Designing a minibinder for the galactitol-specific phosphotransferase enzyme IIB component

Target sequence, from the Terrabacteria group: MVSKKVLVCCGTGIATSVQVANKLQRLLKDRGINATMKECKAVEVPAQTAAFKPDAIVSTTVVKSPAEGIKVYRGVAFLTGVGADKLADEIAADLKG

Starting binder, 87 residues: SRIERRVERKLDEIDEADSIEDAAELFLRIYFLIEEALYDSGKSERRDIRRAFRRLLDKLKDYKEKYGNKKFRRMYRYFKQRERERF

Computed backbone of the complex, before any changes:
Amino acid sequence: MVSKKVLVCCGTGIATSVQVANKLQRLLKDRGINATMKECKAVEVPAQTAAFKPDAIVSTTVVKSPAEGIKVYRGVAFLTGVGADKLADEIAADLKG
Amino acid sequence: SRIERRVERKLDEIDEADSIEDAAELFLRIYFLIEEALYDSGKSERRDIRRAFRRLLDKLKDYKEKYGNKKFRRMYRYFKQRERERF
């Protein structure tokens, strides 16, 4: 089991971020990753990246990566279920690499 | 407009998808294309982008009704919410 940190953000709603975070945490656990999740608003991403130092960022909206080496993934898949397993596979592989 | 033509071409590709799952993924990809266009756009482009978004919604509504798939219903609900928030 590998421990990683994931920052989750959505455009306007923190509740949507919690829903995405919960879904993603379960999918990553199934793939051998123990993820510490933190939720924020999209505008908070630069500050939260500096403070929390996530290994990955998952956003339902367009968010520019705030730092080199931190990949941003489009998290709408975790709200809809469309492509959720494929995206979780990708995130897990990237986090393990 | 360029965004409307691009979206129409990609919407037509959905009808040729090999599976319901592939169709659902194509709908999501078109949504991402529209969201990127909105992020990059000025005020004058927003009407064209909204028209493209309505085309996406219309086609997704047809698929939601035809197939009764949970993923289509969830996408439709979410995309409609996003239209109200962005426009």

The binder meets the target with its second and fourth helices. Binder A24, L28, F32, M75 and Y78 cover a largely hydrophobic patch formed by target V76, L79 and T80, which are helical, and V82, in the following loop. Around it, binder E25 and E36 form salt bridges with target K86 and R74, and binder Y39 rests on target V62. Both chains have an arginine at position 74, so watch which is meant.

All the structures here are models, and every effect on binding is a prediction drawn from them rather than a measurement. Each mutant is built on, and compared with, the best binder so far, called the baseline.

1. What happens with E to Y at binder position 36, in helix 2? Result: Predicted affinity is lower. E36 forms a salt bridge with target R74, and with tyrosine there the binder cannot be placed with confidence. A neutral ring cannot supply the missing negative charge, which suggests that this arginine favors an acidic partner.

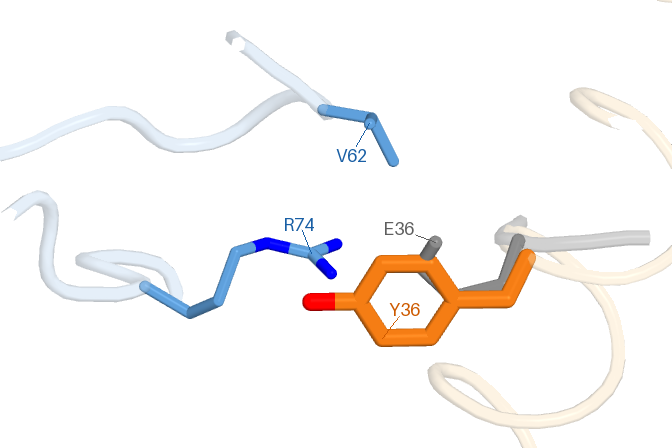
E to Y at position 36 near target V62 and R74, with the old side chain gray, the new one orange and target residues blue. Only one of the repeated predictions is pictured each time, with dashes for its possible hydrogen bonds; the text goes by what most predictions agree on, which may be fewer bonds.

2. How does K to R at position 71, in helix 4, compare? Result: The mutant ranks lower. K71 lies against target G81 and V82, whereas the arginine version has no reliable docking arrangement. The positive charge is preserved, so shape may matter: the broad guanidinium group could fit this loop less well than lysine's slim tip.

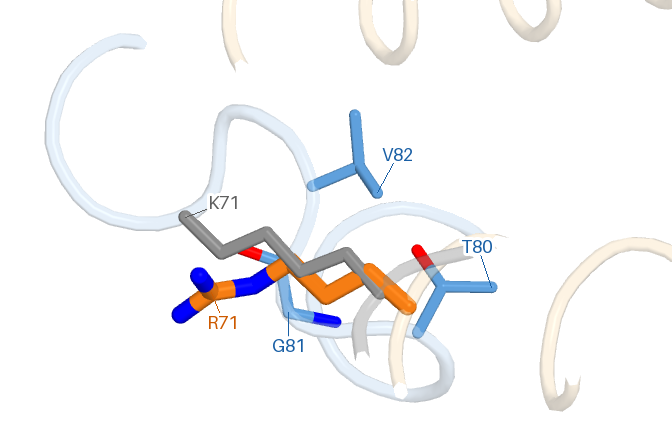
K to R at position 71, beside target T80, G81 and V82.

3. What does F to Q at position 32, in helix 2, do? Result: Predicted binding is weaker. F32 touches target R74 and V76, while glutamine reaches only the arginine. A plausible reading is that a polar amide is poorly suited to the edge of a hydrophobic patch.

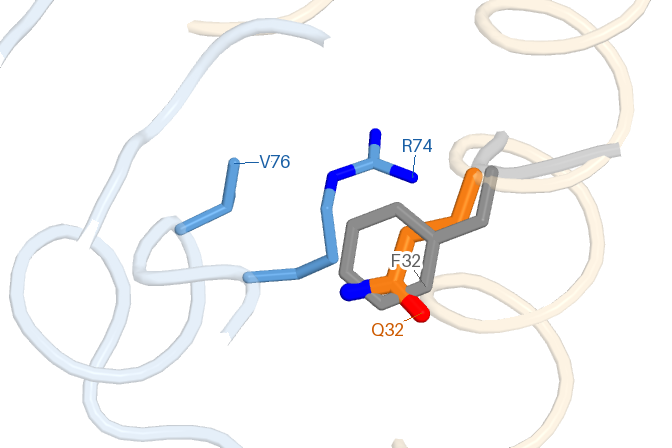
F to Q at position 32, with target R74 and V76.

4. And L to N at position 28, one turn earlier? Result: Predicted affinity is much lower. L28 spans target V76 and V82, and the model cannot settle on a complex with asparagine. The shorter, polar side chain probably covers these valines poorly, and they offer its amide no side-chain hydrogen bonds in return.

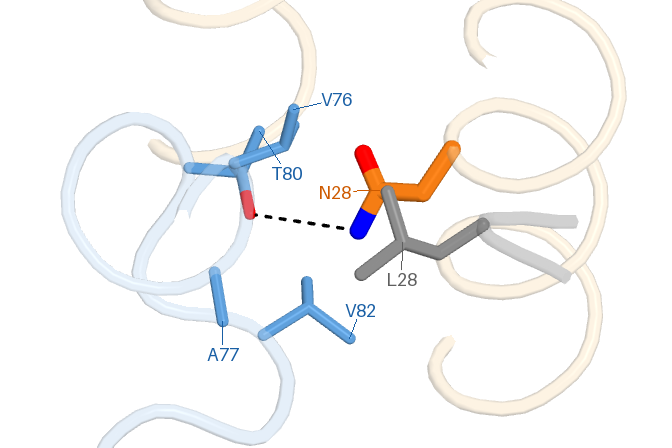
L to N at position 28, among target V76, A77, T80 and V82.

5. What about K to T at position 71? Result: This mutant ranks far lower. In place of lysine's contacts with target G81 and V82, there is only an uncertain placement. Threonine is short, uncharged and branched at its beta carbon, so it may both fall short of the loop and sit less comfortably in the helix.

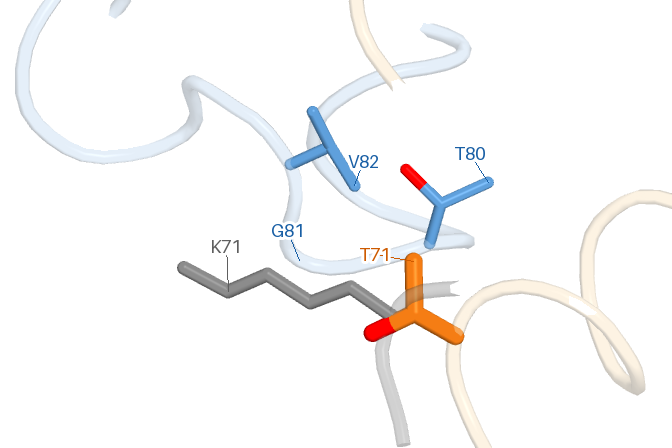
K to T at position 71, next to target T80, G81 and V82.

6. What follows from A to V at position 24 together with K to V at position 71? Result: Predicted binding is much weaker. A24, in helix 2, and K71 both touch target V82, and the double mutant finds no dependable fit. Added bulk at 24 or lost reach at 71 could be responsible, but this pair cannot separate them.

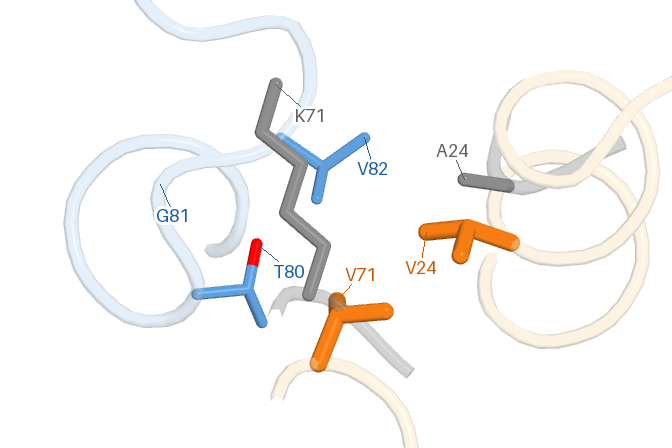
A to V at position 24 and K to V at position 71, with target T80, G81 and V82.

7. How does K to I at position 71 fare? Result: Predicted affinity is far lower. The lysine's packing on target G81 and V82 again gives way to an unresolved complex. Isoleucine might seem a natural neighbor for a valine, but hydrophobicity is evidently not enough. The variants together suggest a preference for a long, slender, charged side chain.

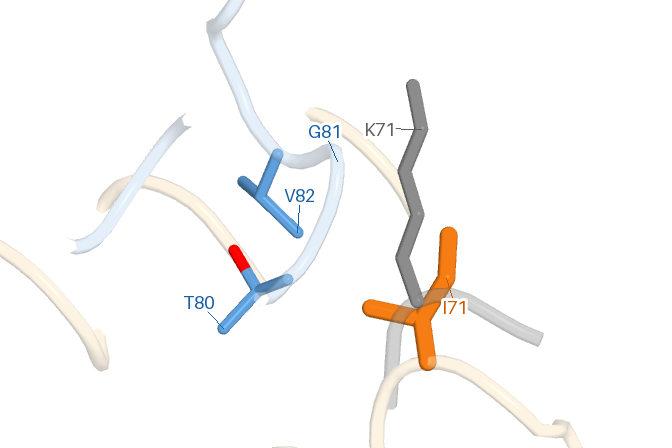
K to I at position 71, facing target T80, G81 and V82.

8. What is the effect of E to D at position 65, in helix 3? Result: The ranking is essentially unchanged. Neither acid makes a lasting contact with the target, so shortening the side chain while keeping its charge probably leaves the interface alone. The starting binder remains the baseline.

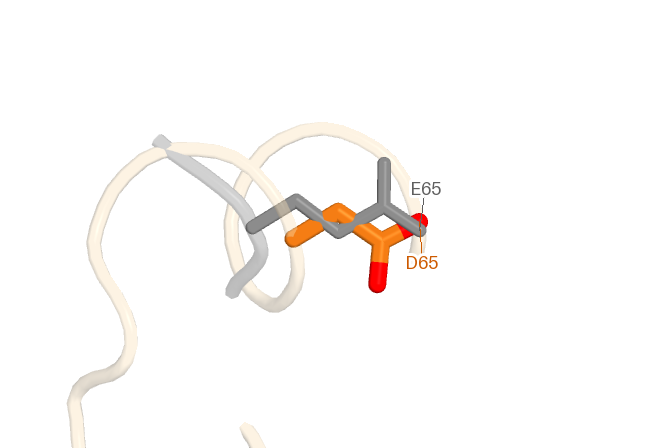
E to D at position 65, with no target residue close enough to draw.

9. Where does R to M at position 82, in helix 4, lead? Result: Predicted binding is stronger, and this becomes the baseline. The arginine only grazes target T61, and methionine has no persistent target contact. Elsewhere, binder E35 now packs on target V62 and takes over the salt bridge with target R74 from E36. The benefit may be indirect, with removal of a positive charge letting the nearby acids rearrange.

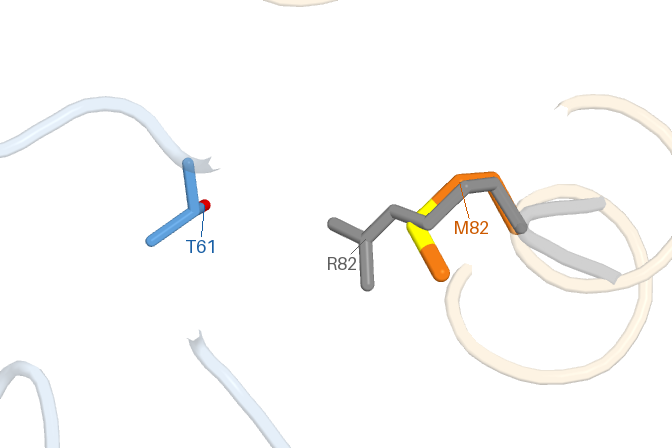
R to M at position 82, near target T61.

10. What does R to Y at the binder's own position 74, in helix 4, bring? Result: The mutant ranks lower than the new baseline. Arginine and tyrosine both pack on target T80, so the contacts do not explain the difference. The arginine's charge or flexibility may contribute something a rigid ring cannot.

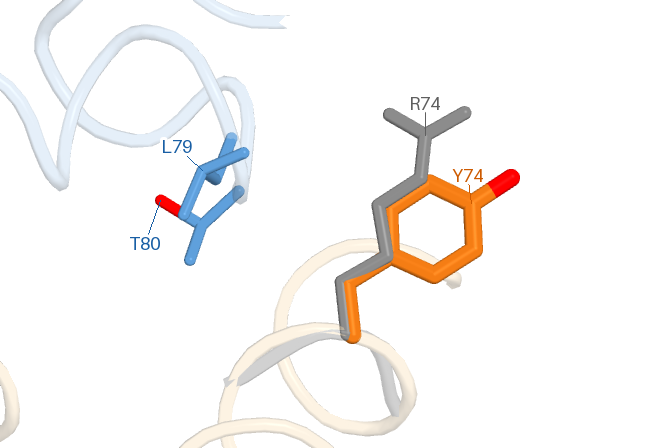
R to Y at binder position 74, with target L79 and T80.

11. And R to Q at the same position? Result: Predicted affinity is lower. Where arginine rests on target T80, glutamine merely brushes L79 and T80, although binder E85 picks up a contact with target T12. Both replacements at 74 remove a long, positively charged side chain, which may be their shared drawback.

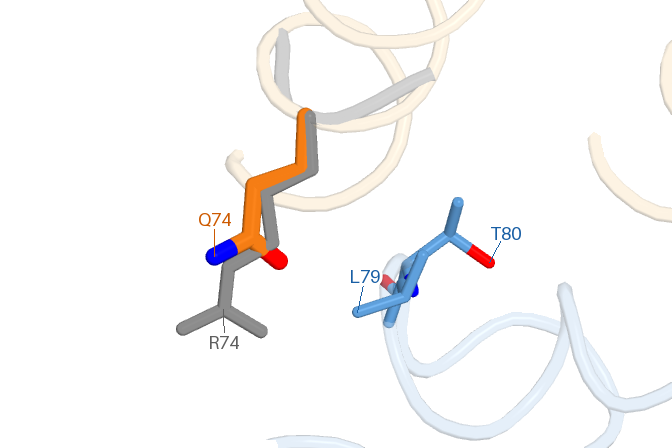
R to Q at binder position 74, beside target L79 and T80.

12. How does K to I at position 71 behave now that M82 is present? Result: Once more, predicted binding is far weaker. Lysine still lies on target G81 and V82 in this baseline, and isoleucine again leaves the binder's placement in doubt. The preference for lysine thus holds in both backgrounds.

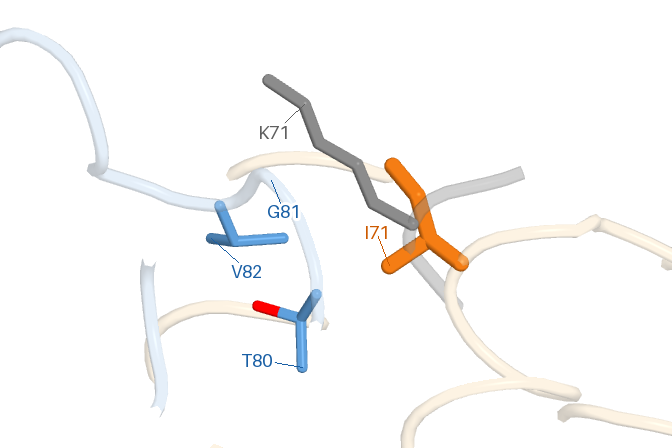
K to I at position 71 in the M82 binder, with target T80, G81 and V82.

13. What comes of Y to D at position 31 combined with Y to F at position 78? Result: The pair ranks much lower. Y31, in helix 2, lightly touches target R74, while Y78, in helix 4, packs on target V76 and L79. No trustworthy complex emerges for the mutant. One substitution swaps a large ring for a small acid and the other removes a hydroxyl, and either or both could be the cause.

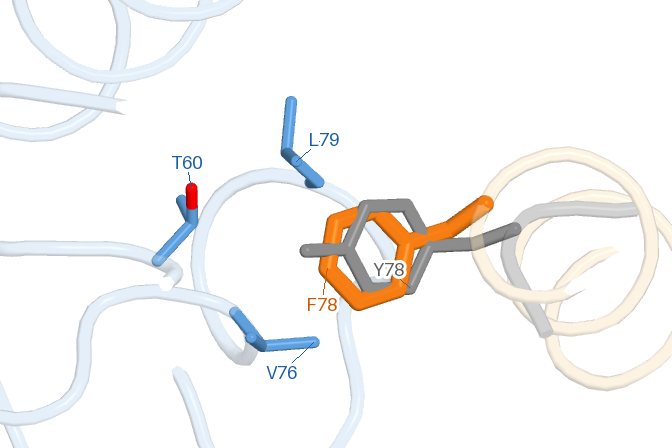
Y to F at position 78, one of the two substitutions, with target T60, V76 and L79.

14. What happens with A to L at position 24 alone? Result: Predicted affinity is much lower. Alanine sits against target V82, and with leucine the model finds no convincing way to dock. The likely reason is crowding: a methyl group already reaches the valine, so a larger side chain may hold the helix away. The earlier mutant containing V24 is consistent with this.

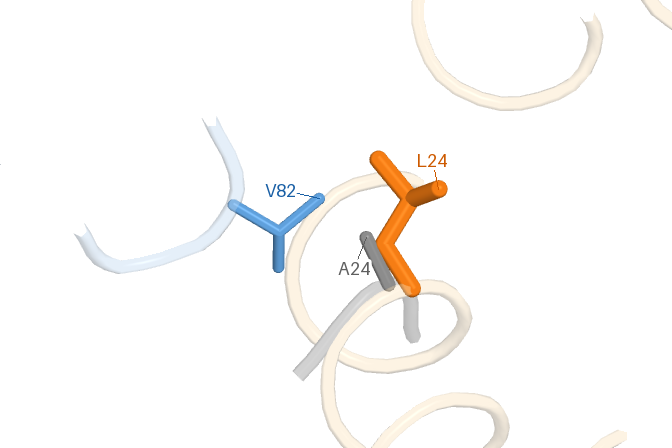
A to L at position 24, opposite target V82.

15. How does L to V at position 28 compare? Result: Far weaker binding is predicted. Leucine contacts target V76 and V82, but valine yields no well-defined complex. It is still hydrophobic, so polarity cannot be the whole story at this position. Valine and asparagine are both smaller than leucine and less favorable in helices, suggesting that size and shape count.

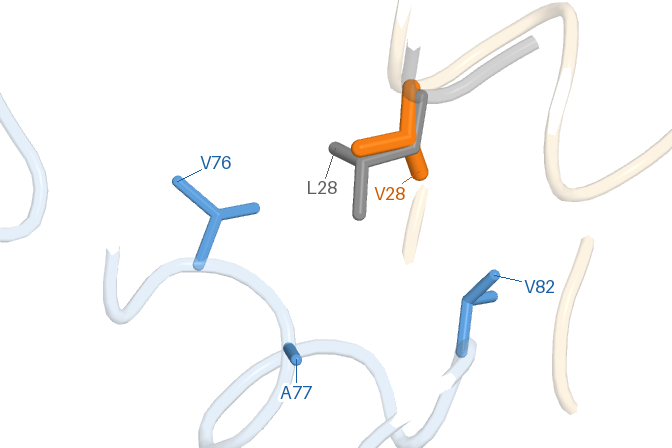
L to V at position 28, with target V76, A77 and V82.

16. What does M to L at position 75, in helix 4, do? Result: This mutant ranks higher and is carried forward as the baseline, along with M82. Both side chains pack on target T80 and V82. Nearby, binder E25 gains a contact with target G83, and K71 loses its contact with G81. Leucine, being less flexible, may fill the same space more snugly and shift the binder slightly along the loop.

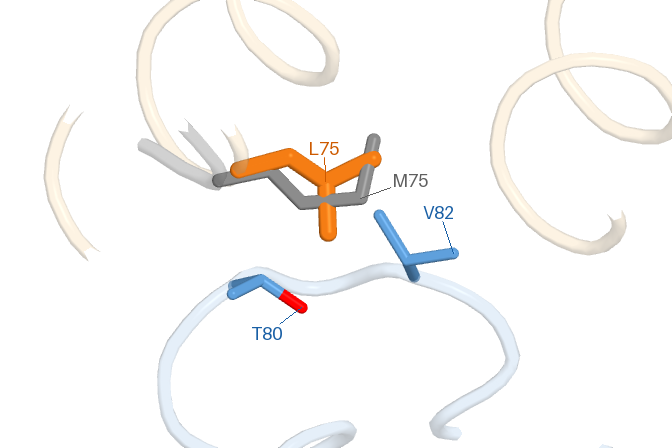
M to L at position 75, against target T80 and V82.

17. What about F to V at position 32 with Q to A at position 81? Result: Predicted affinity is far lower. V32 keeps the phenylalanine's contact with target R74 but not V76, and binder position 81 has no stable target contact before or after. Binder Y78 also loses target L79, while binder R86 gains a hydrogen bond to target T61. Valine may be too short at 32, though the second substitution prevents a firm assignment.

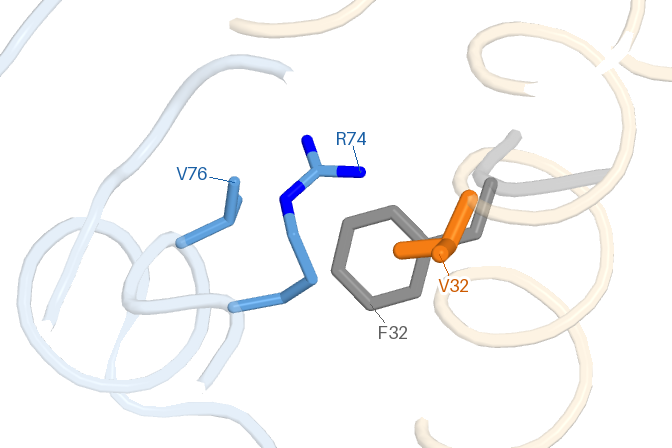
F to V at position 32, one of the two substitutions, with target R74 and V76.

18. And F to L at position 32 with E to D at position 35, both in helix 2? Result: Predicted binding is stronger, and both substitutions enter the baseline. L32 touches target R74 but not V76, so losing that valine contact cannot by itself explain the other outcomes at 32. D35 keeps the salt bridge with target R74 and gives up V62. Binder E36 now packs on V62 and regains its own bridge to that arginine, and L28 adds target A77. Two acids sharing one arginine may help, but neither substitution can be credited alone.

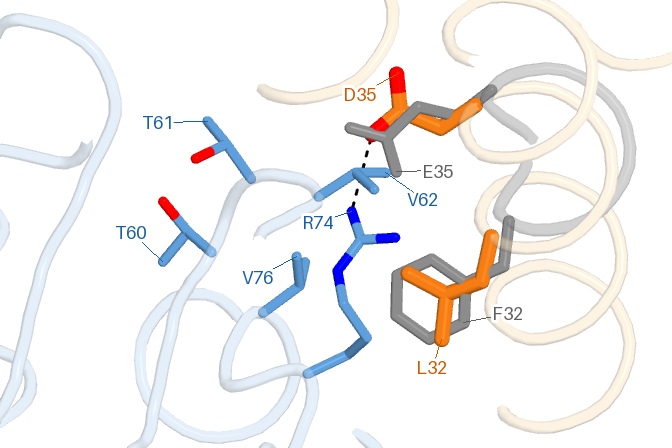
F to L at position 32 and E to D at position 35, with target T60, T61, V62, R74 and V76.

19. What is the effect of E to R at position 85, in helix 4? Result: Predicted affinity stays about the same, and the baseline keeps E85. Glutamate has no regular contact with the target, while arginine reaches target T12. This peripheral touch apparently adds little, so a new contact need not mean a better design.

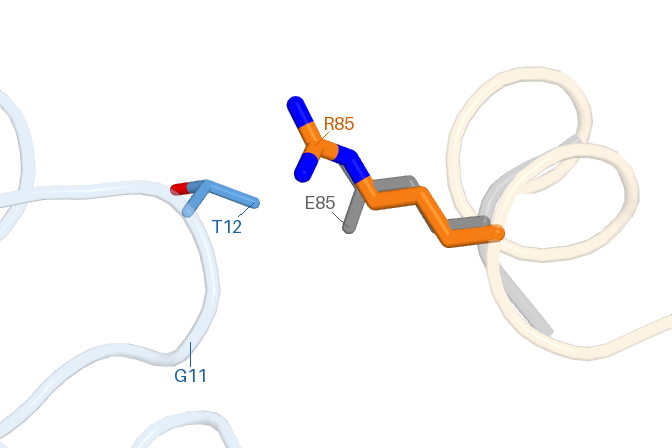
E to R at position 85, near target G11 and T12.

The best design overall is mutant 18, carrying R to M at position 82, M to L at position 75, F to L at position 32 and E to D at position 35. It ranks far higher than the starting binder, and its interface is predicted with confidence.

Final binder: SRIERRVERKLDEIDEADSIEDAAELFLRIYLLIDEALYDSGKSERRDIRRAFRRLLDKLKDYKEKYGNKKFRRLYRYFKQMERERF

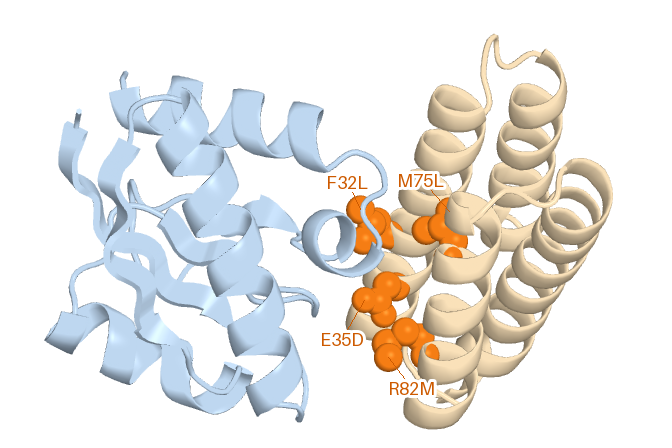
The whole final complex, with the target pale blue, the binder pale orange and the side chains that differ from the start as orange spheres.

What does this target want from a binder? The predictions favor closely fitted hydrophobic side chains over the stretch from target V76 to V82. That means a small alanine at binder position 24 against V82, leucine at 28 across V76, A77 and V82, and leucine at 75 on T80 and V82. Binder Y78 covers target V76, L79 and T80, although its hydroxyl is never tested alone. Beside this core, the models prefer lysine at binder position 71 and arginine at 74, both long and positively charged.

At the rim, the predictions favor acids facing the target's basic residues: binder D35 and E36 at target R74, and binder E25, which is never varied, at target K86. Binder L32 packs on that same arginine and is supported in combination with D35, while Y39 rests on target V62 and K64. At binder position 82, methionine is preferred to arginine despite making no steady contact.

The predictions argue against extra bulk at binder position 24, smaller side chains at 28, glutamine at 32, tyrosine in place of the acid at 36, and every replacement tried at 71 and 74. Even conservative substitutions around target V82 can be costly, whereas those tried at outlying binder positions 65 and 85 make little predicted difference.